Designing a minibinder against an HpcH/HpaI aldolase/citrate lyase domain-containing protein

The target is an HpcH/HpaI aldolase/citrate lyase domain-containing protein from an Actinomycetes bacterium.

Target sequence: MGVLTPITVFGLIESSTAVVALINDSQIPSRVSRLALGMADLLHDLGVQTNTPGIFQDLAMASLVLASAVNTLSPPIASPHFTLRDSEGLRVSALRARSMGFGGQLCIHPEQIPVIKECFAVNADDQSWAQKVISHWNDLDNNKKGAIVVDGELVDEAMIKRARAILKLLA

Starting binder sequence: GDEDKLKNLEQVAVKIKDFKKTTNKLLDKVVKKAEKLESKGELKFKESDLKKDKALKFKEKYKIIPIGNKLVLVIDPEDV

Modelled complex:
């Protein structure tokens, strides 16, 4: 019998009502494992007539990142770059989304995939740091440690969570 | 192979309008609908289809988008 892989459900946020619900800490169904942003439909709903980044676009992006963090979801997926054959514009968009806490970006064409994968890739320094931190943490008695020192820097429980997230991206 | 890179239906994006109405039971129905479409072969997607400018408009009633190296079916719960 061919058993299908369990399907992951993303919640696609593409309306002002949905964004406000996130801001108001509405209960996210447990079946939703990740959020994704639909900016084009959101801007239409808001009556915004430009694709240029602005305060409402940034507020929507931030709301997904905050809601994902509060609900212990994986980082959210940013809205696509709607200009085909524009690798430079796509790279700018992807790196900005990554800097805001997004973990990926939707595509409108498969040709965008290599650029997006490059922009969201974990670099070697982050990978090495995360591996060192987790290795040191696992060697200690967990009940008595609030923080550890790795490479001369104090690492606390929040940084351990970040290191685990980095390693999860590598898997 | 190339077909393994484009495996269908590991992920579904569900349009959320109202979290109070988007229950786990509704999401399970959406997932079952997506699995049914896949079992009927209605979501098959060749690598050559991805090289066309129209790749994201696979079938009029369902949007399929790539996220990373995976295809994601976009479903409006009202269409289920």
């Amino acid at each position: 019998m061919g058993v299908l892989t369990p399907i992951t459900v993303f919640g696609l946020i593409e309306s002002s009502t949905a964004v406000v619900a996130l801001i108001n800490d509405s209960q996210i169904p447990s079946r939703v494992s990740r959020l994704a942003l639909g900016m084009a439909d959101l801007l239409h709903d808001l009556g915004v007539q430009t694709n240029t980044p602005g305060i409402f676009q940034d507020l929507a992006m931030a709301s997904l990142v905050l809601a994902s963090a509060v609900n212990t979801l994986s980082p959210p997926i940013a809205s696509p770059h709607f200009t085909l054959r524009d690798s430079e514009g796509l790279r700018v968009s992807a790196l900005r989304a990554r800097s805001m806490g997004f973990g990926g970006q939707l595509c409108i064409h498969p040709e965008q995939i290599p650029v997006i994968k490059e922009c969201f890739a974990v670099n070697a320094d982050d990978q090495s740091w995360a591996q060192k931190v987790i290795s040191h943490w696992n060697d200690l008695d967990n009940n008595k440690k609030g923080a550890i020192v790795v490479d001369g820097e104090l690492v606390d429980e929040a940084m351990i969570k970040r290191a685990r997230a980095i390693l999860k991206l590598l898997a | 192979g190339d077909e393994d890179k484009l495996k269908n239906l590991e992920q579904v994006a569900v349009k959320i309008k109202d979290f109070k109405k988007t229950t786990n039971k509704l999401l399970d129905k959406v997932v079952k609908k997506a699995e049914k479409l896949e079992s009927k072969g209605e979501l098959k997607f060749k690598e050559s289809d991805l090289k066309k400018d129209k790749a994201l408009k696979f079938k009029e009633k369902y949007k399929i988008i790539p996220i990373g190296n995976k295809l994601v079916l976009v479903i409006d719960p009202e269409d289920v």

All structures and binding effects here are computed, and it would take experiments to confirm them.

Round 1 changes V to P at position 14, which seems to diminish predicted affinity drastically. The valine sits in the binder's first strand and forms backbone hydrogen bonds with target F10 and L12. With proline, no reliable bound arrangement emerges. Proline has no amide hydrogen to donate and fits poorly within a strand, so it probably breaks this pairing. The starting design remains the reference, the best design so far.

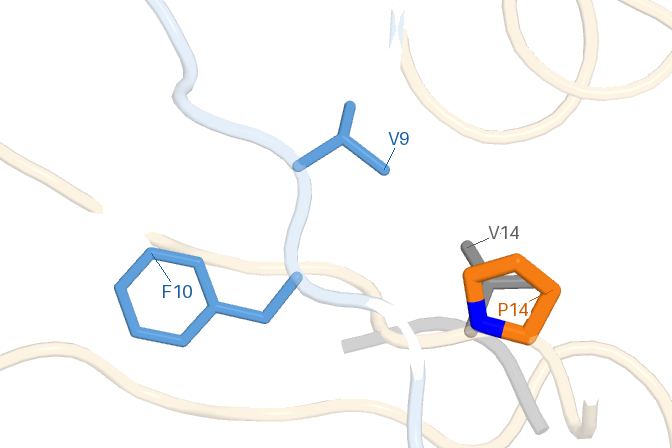
V to P at position 14 near target V9 and F10, with the old side chain gray, the new one orange and target residues blue. These views use one predicted model apiece and draw its polar contacts as dashes; the description keeps to bonds found in a majority of the models.

Round 2 combines Q to Y at position 11 with I to Y at position 67, and predicted binding improves. In the first strand, Y11 keeps the glutamine's contact with target F10 and adds T8. In the third strand, I67 lies against target F10 and L106, whereas Y67 also reaches I77, G104 and Q105 and hydrogen-bonds to R34. Tyrosine plausibly suits a greasy patch with a polar edge, though neither substitution can be credited alone. Binder P66 also gains contact with target P110, and binder V72 with target F10. Both tyrosines enter the reference.

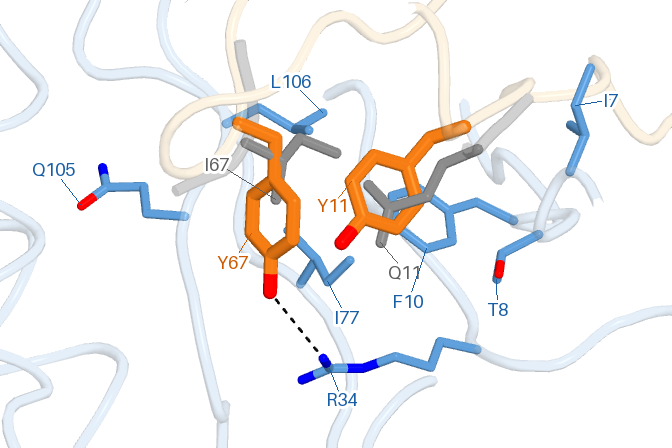
Q to Y at position 11 and I to Y at position 67, with target T8, F10, R34, I77 and L106.

In round 3, should the binder carry L to F at position 56, its affinity is expected to hold about steady. This second-strand leucine makes a backbone hydrogen bond with target I108 and rests on H109 and P110, while phenylalanine only grazes I108. Those contacts appear dispensable. The reference keeps leucine.

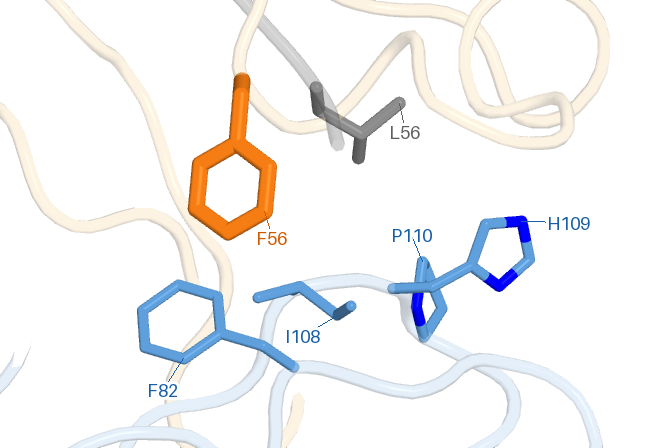
L to F at position 56, with target F82, I108, H109 and P110.

Round 4 evaluates V to A at position 72, which hurts predicted binding. The valine, in the fourth strand, touches target F10, but alanine has no lasting contact with the target. Binder P66 also loses target P110, and binder Y67 loses target Q105. A new salt bridge from binder K63 to target D41 and a contact from binder L9 to target I7 do not compensate. The valine probably helps cover F10 and support the neighbouring strand, and it stays.

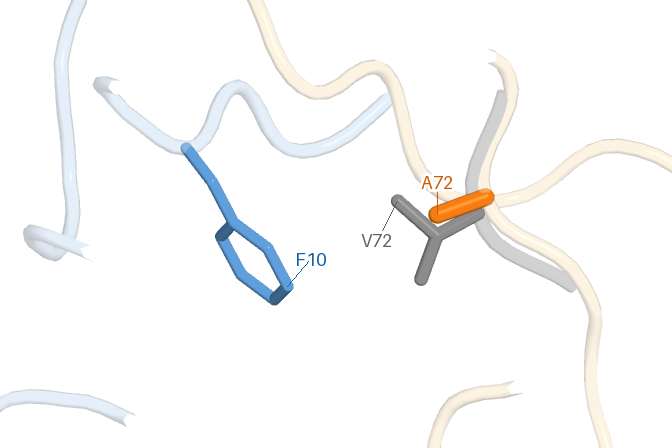
V to A at position 72, with target F10.

The round 5 variant, A to L at position 13, is predicted to be a worse binder than the reference. The first-strand alanine touches target L12, and leucine extends to F10 and L106 as well. However, binder Y67 loses target Q105 and L106, and binder P66 loses target P110. The larger side chain may crowd the third strand away from its site, so alanine is retained.

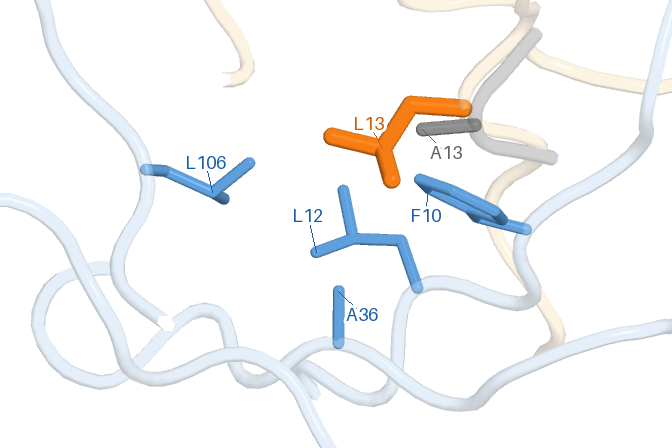
A to L at position 13, with target F10, L12, A36 and L106.

After Y to R at position 67 in round 6, the modelled interface is plausibly less stable. The tyrosine's packing around target F10 and L106 disappears, along with its hydrogen bond to R34. Arginine instead brings a positive charge close to target R34, and the binder shifts. Repulsion and lost packing probably both contribute. Y67 stays.

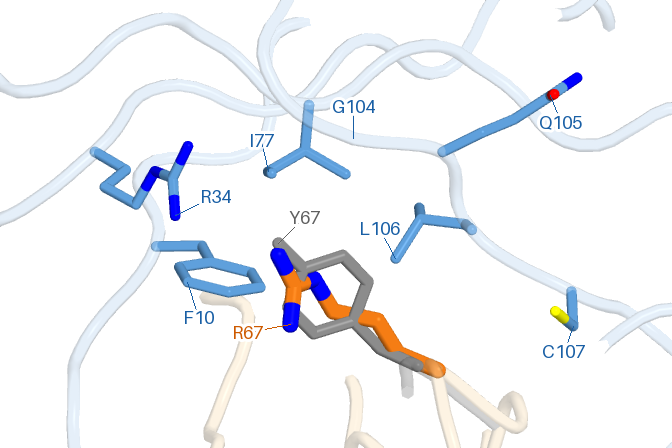
Y to R at position 67, with target F10, R34, I77 and L106.

Round 7 pairs V to I at position 12 with L to F at position 27, which seems to diminish predicted affinity sharply. Binder I12 keeps the valine's contact with target I7 and its backbone bonds to T8 and F10, and adds V9. In the binder's first helix, F27 keeps the leucine's contacts with target P29 and R31 and adds V9 and V32. Binder I16 loses target I13, but the contacts hardly explain so large a drop. Both enlarged side chains reach target V9, so crowding is possible, although either could be responsible alone. Neither is kept.

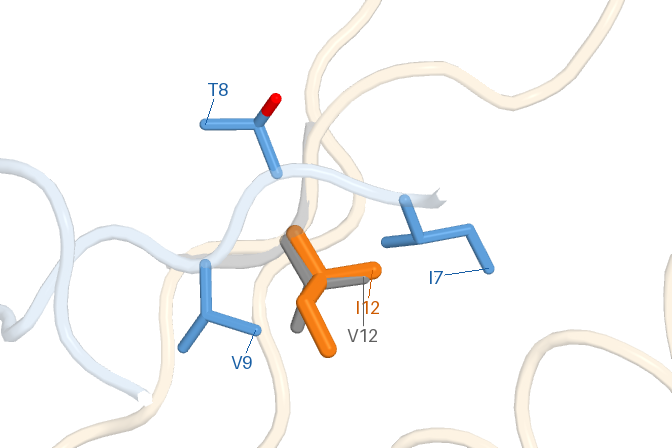
V to I at position 12, with target I7, T8 and V9.

With P to L at position 66 in round 8, predicted binding improves. Both residues form a backbone hydrogen bond with target C107 and lie against C107, H109 and P110. The differences are next door, where binder I65 gains target P80, C107 and I108, while binder Y67 loses target Q105. Removing proline's ring constraint may let the third strand settle more comfortably against the target. L66 joins the reference.

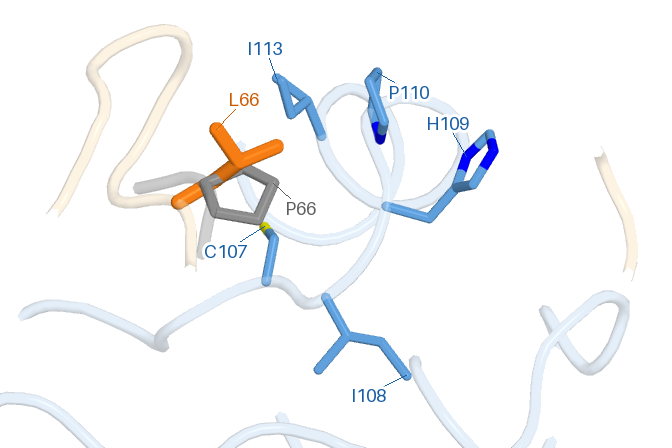
P to L at position 66, with target C107, H109, P110 and I113.

In round 9, should the binder carry A to E at position 55 and N to F at position 69, its predicted affinity stays about level. Both positions are in loops. The alanine's contact with target I108 is lost with glutamate, while phenylalanine settles against target I113, which the asparagine only brushes. The effects may cancel, or both may be small. The reference is unchanged.

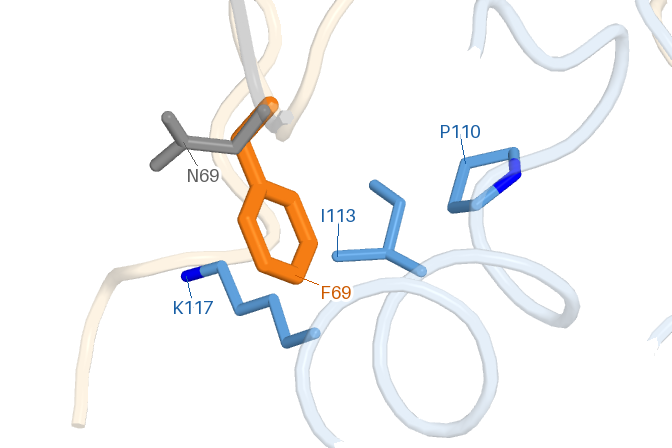
N to F at position 69, with target P110, I113 and K117.

Round 10 evaluates F to M at position 19 together with L to F at position 56, which neither clearly helps nor hurts predicted binding. The loop residue F19 lies against target A21, L22, S26, I28 and P29, and methionine keeps A21, L22 and I28. Binder F56 gives up the leucine's backbone bond and packing with target I108, consistent with the weak role suggested in round 3. The largely hydrophobic patch around position 19 appears to accept a flexible, nonaromatic side chain. Neither substitution is carried forward.

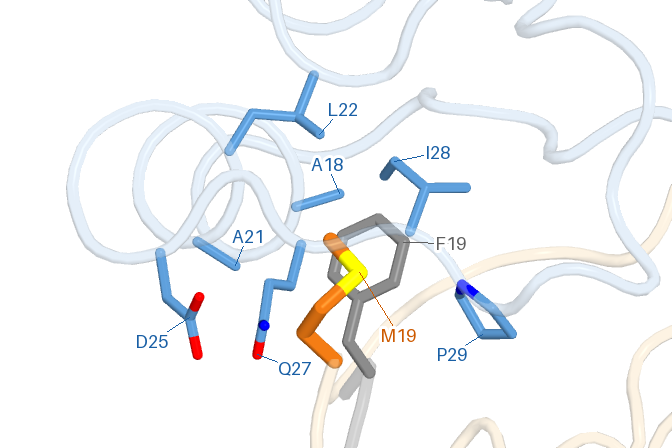
F to M at position 19, with target A21, L22, I28 and P29.

The round 11 variant, L to F at position 50, is predicted to be a better binder than the reference. The loop leucine touches target P110, and phenylalanine covers H109 too. Binder E47 also comes to rest on both, while binder I65 gives up the contacts it gained in round 8. A flat aromatic ring probably suits the histidine and proline rings here. F50 enters the reference.

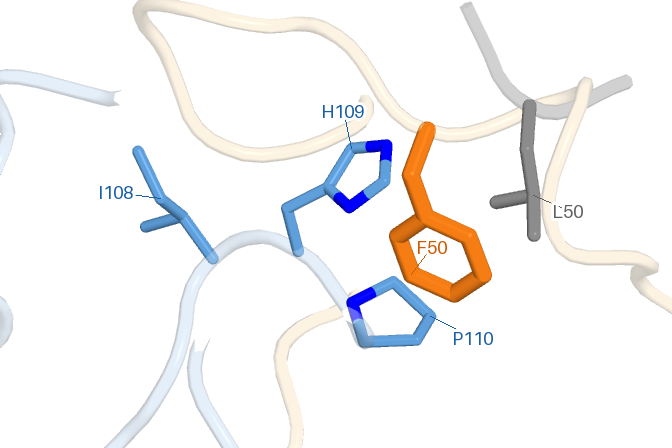
L to F at position 50, with target I108, H109 and P110 and the old binder laid onto the new pose.

After K to Y at position 52 in round 12, the modelled interface is plausibly as stable as before. The loop lysine touches target L84 and forms a salt bridge with E111, but sits near the positively charged R85. Tyrosine lies against target L84, R85, H109 and E111 and hydrogen-bonds to R85 and E111. Losing the salt bridge may offset the added packing and the relief of repulsion. K52 stays.

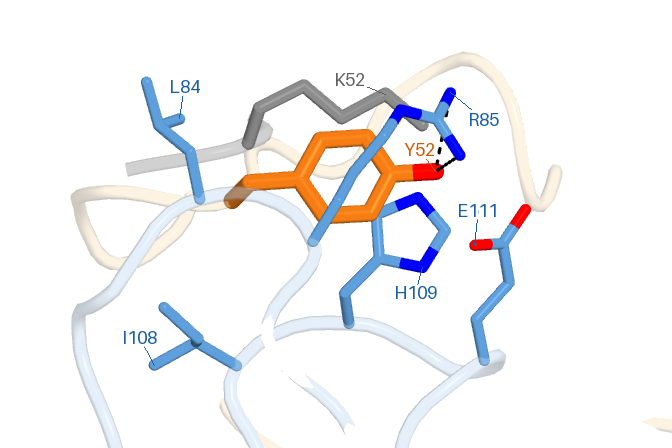
K to Y at position 52, with target L84, R85, H109 and E111.

Round 13 changes E to Y at position 47, which seems to leave predicted affinity intact. The loop glutamate touches target H109 and P110, and tyrosine touches only P110. With binder F50 already covering that surface, another ring may have little to add. The reference keeps glutamate.

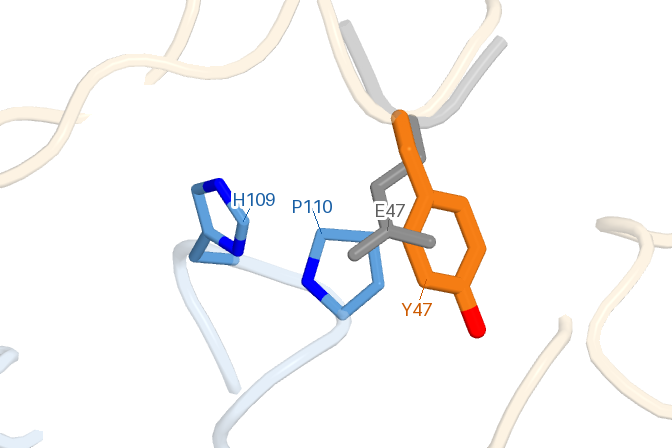
E to Y at position 47, with target H109 and P110.

With F to W at position 19 and F to L at position 50 in round 14, predicted binding suffers. Binder W19 keeps target A21, L22, I28 and P29 and adds L35, but loses I13 and S26. Binder L50 still touches target H109 and P110, though binder E47 loses both. Binder K63 gains a salt bridge with target D41, and binder I65 regains target P80 and C107. Reversing round 11 probably accounts for at least some of the decline, leaving tryptophan's own effect uncertain. Both phenylalanines stay.

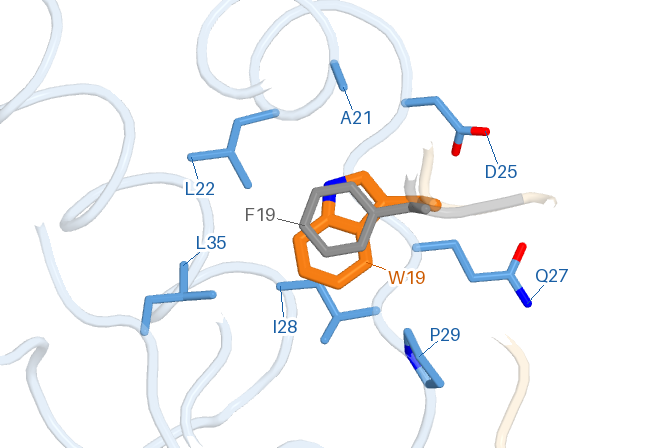
F to W at position 19, with target A21, L22, I28, P29 and L35.

In round 15, should the binder carry L to W at position 66, its affinity is expected to remain about the same. Tryptophan preserves the backbone bond to target C107 and the packing on C107, H109 and P110. Extra bulk is tolerated without a clear gain, which fits the idea that round 8 benefits from removing proline. L66 stays.

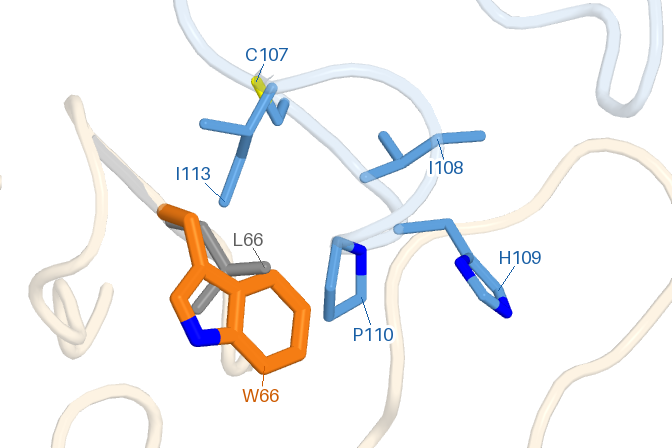
L to W at position 66, with target C107, H109, P110 and I113.

The best design overall is the reference from round 11, carrying Y11, F50, L66 and Y67. It is predicted to bind far better than the starting design, and its interface is modelled with confidence.

Final binder sequence: GDEDKLKNLEYVAVKIKDFKKTTNKLLDKVVKKAEKLESKGELKFKESDFKKDKALKFKEKYKIILYGNKLVLVIDPEDV

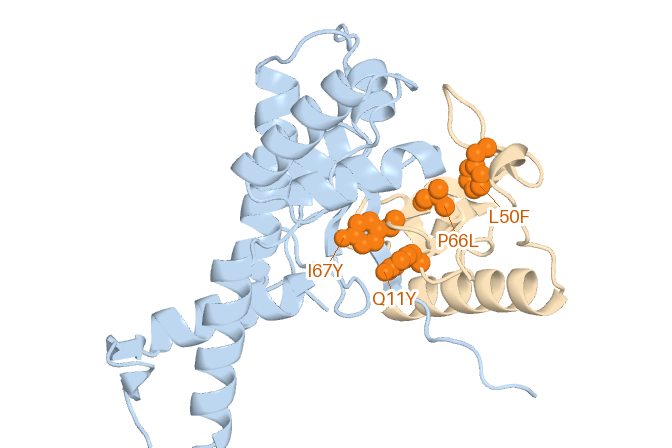
The whole final complex, with the target pale blue, the binder pale orange and the side chains that differ from the start as orange spheres.

The predictions favor a binder whose backbone, from E10 to I16, pairs with target T8, F10 and L12, with a further backbone bond from position 66 to target C107. Around target F10, they favor tyrosines at binder positions 11 and 67 (tested as a pair), a small residue at 13 and valine over alanine at 72. Along target C107 to P110, they favor phenylalanine at 50 and leucine or tryptophan at 66. Phenylalanine at 19 covers the patch around target L22 and I28, where methionine also appears acceptable. The salt bridges from binder K15 to target E14 and from binder D28 to target R31 are present in both the starting and final designs but are untested.

The predictions argue against proline at binder positions 14 and 66, a positive charge at 67 beside target R34, and enlarging 12 and 27 together. Aromatic replacements at 47, 52 and 56 bring no clear benefit. Added contacts alone are a poor guide, since extra bulk near the paired strand can touch more of the target and still lower predicted affinity.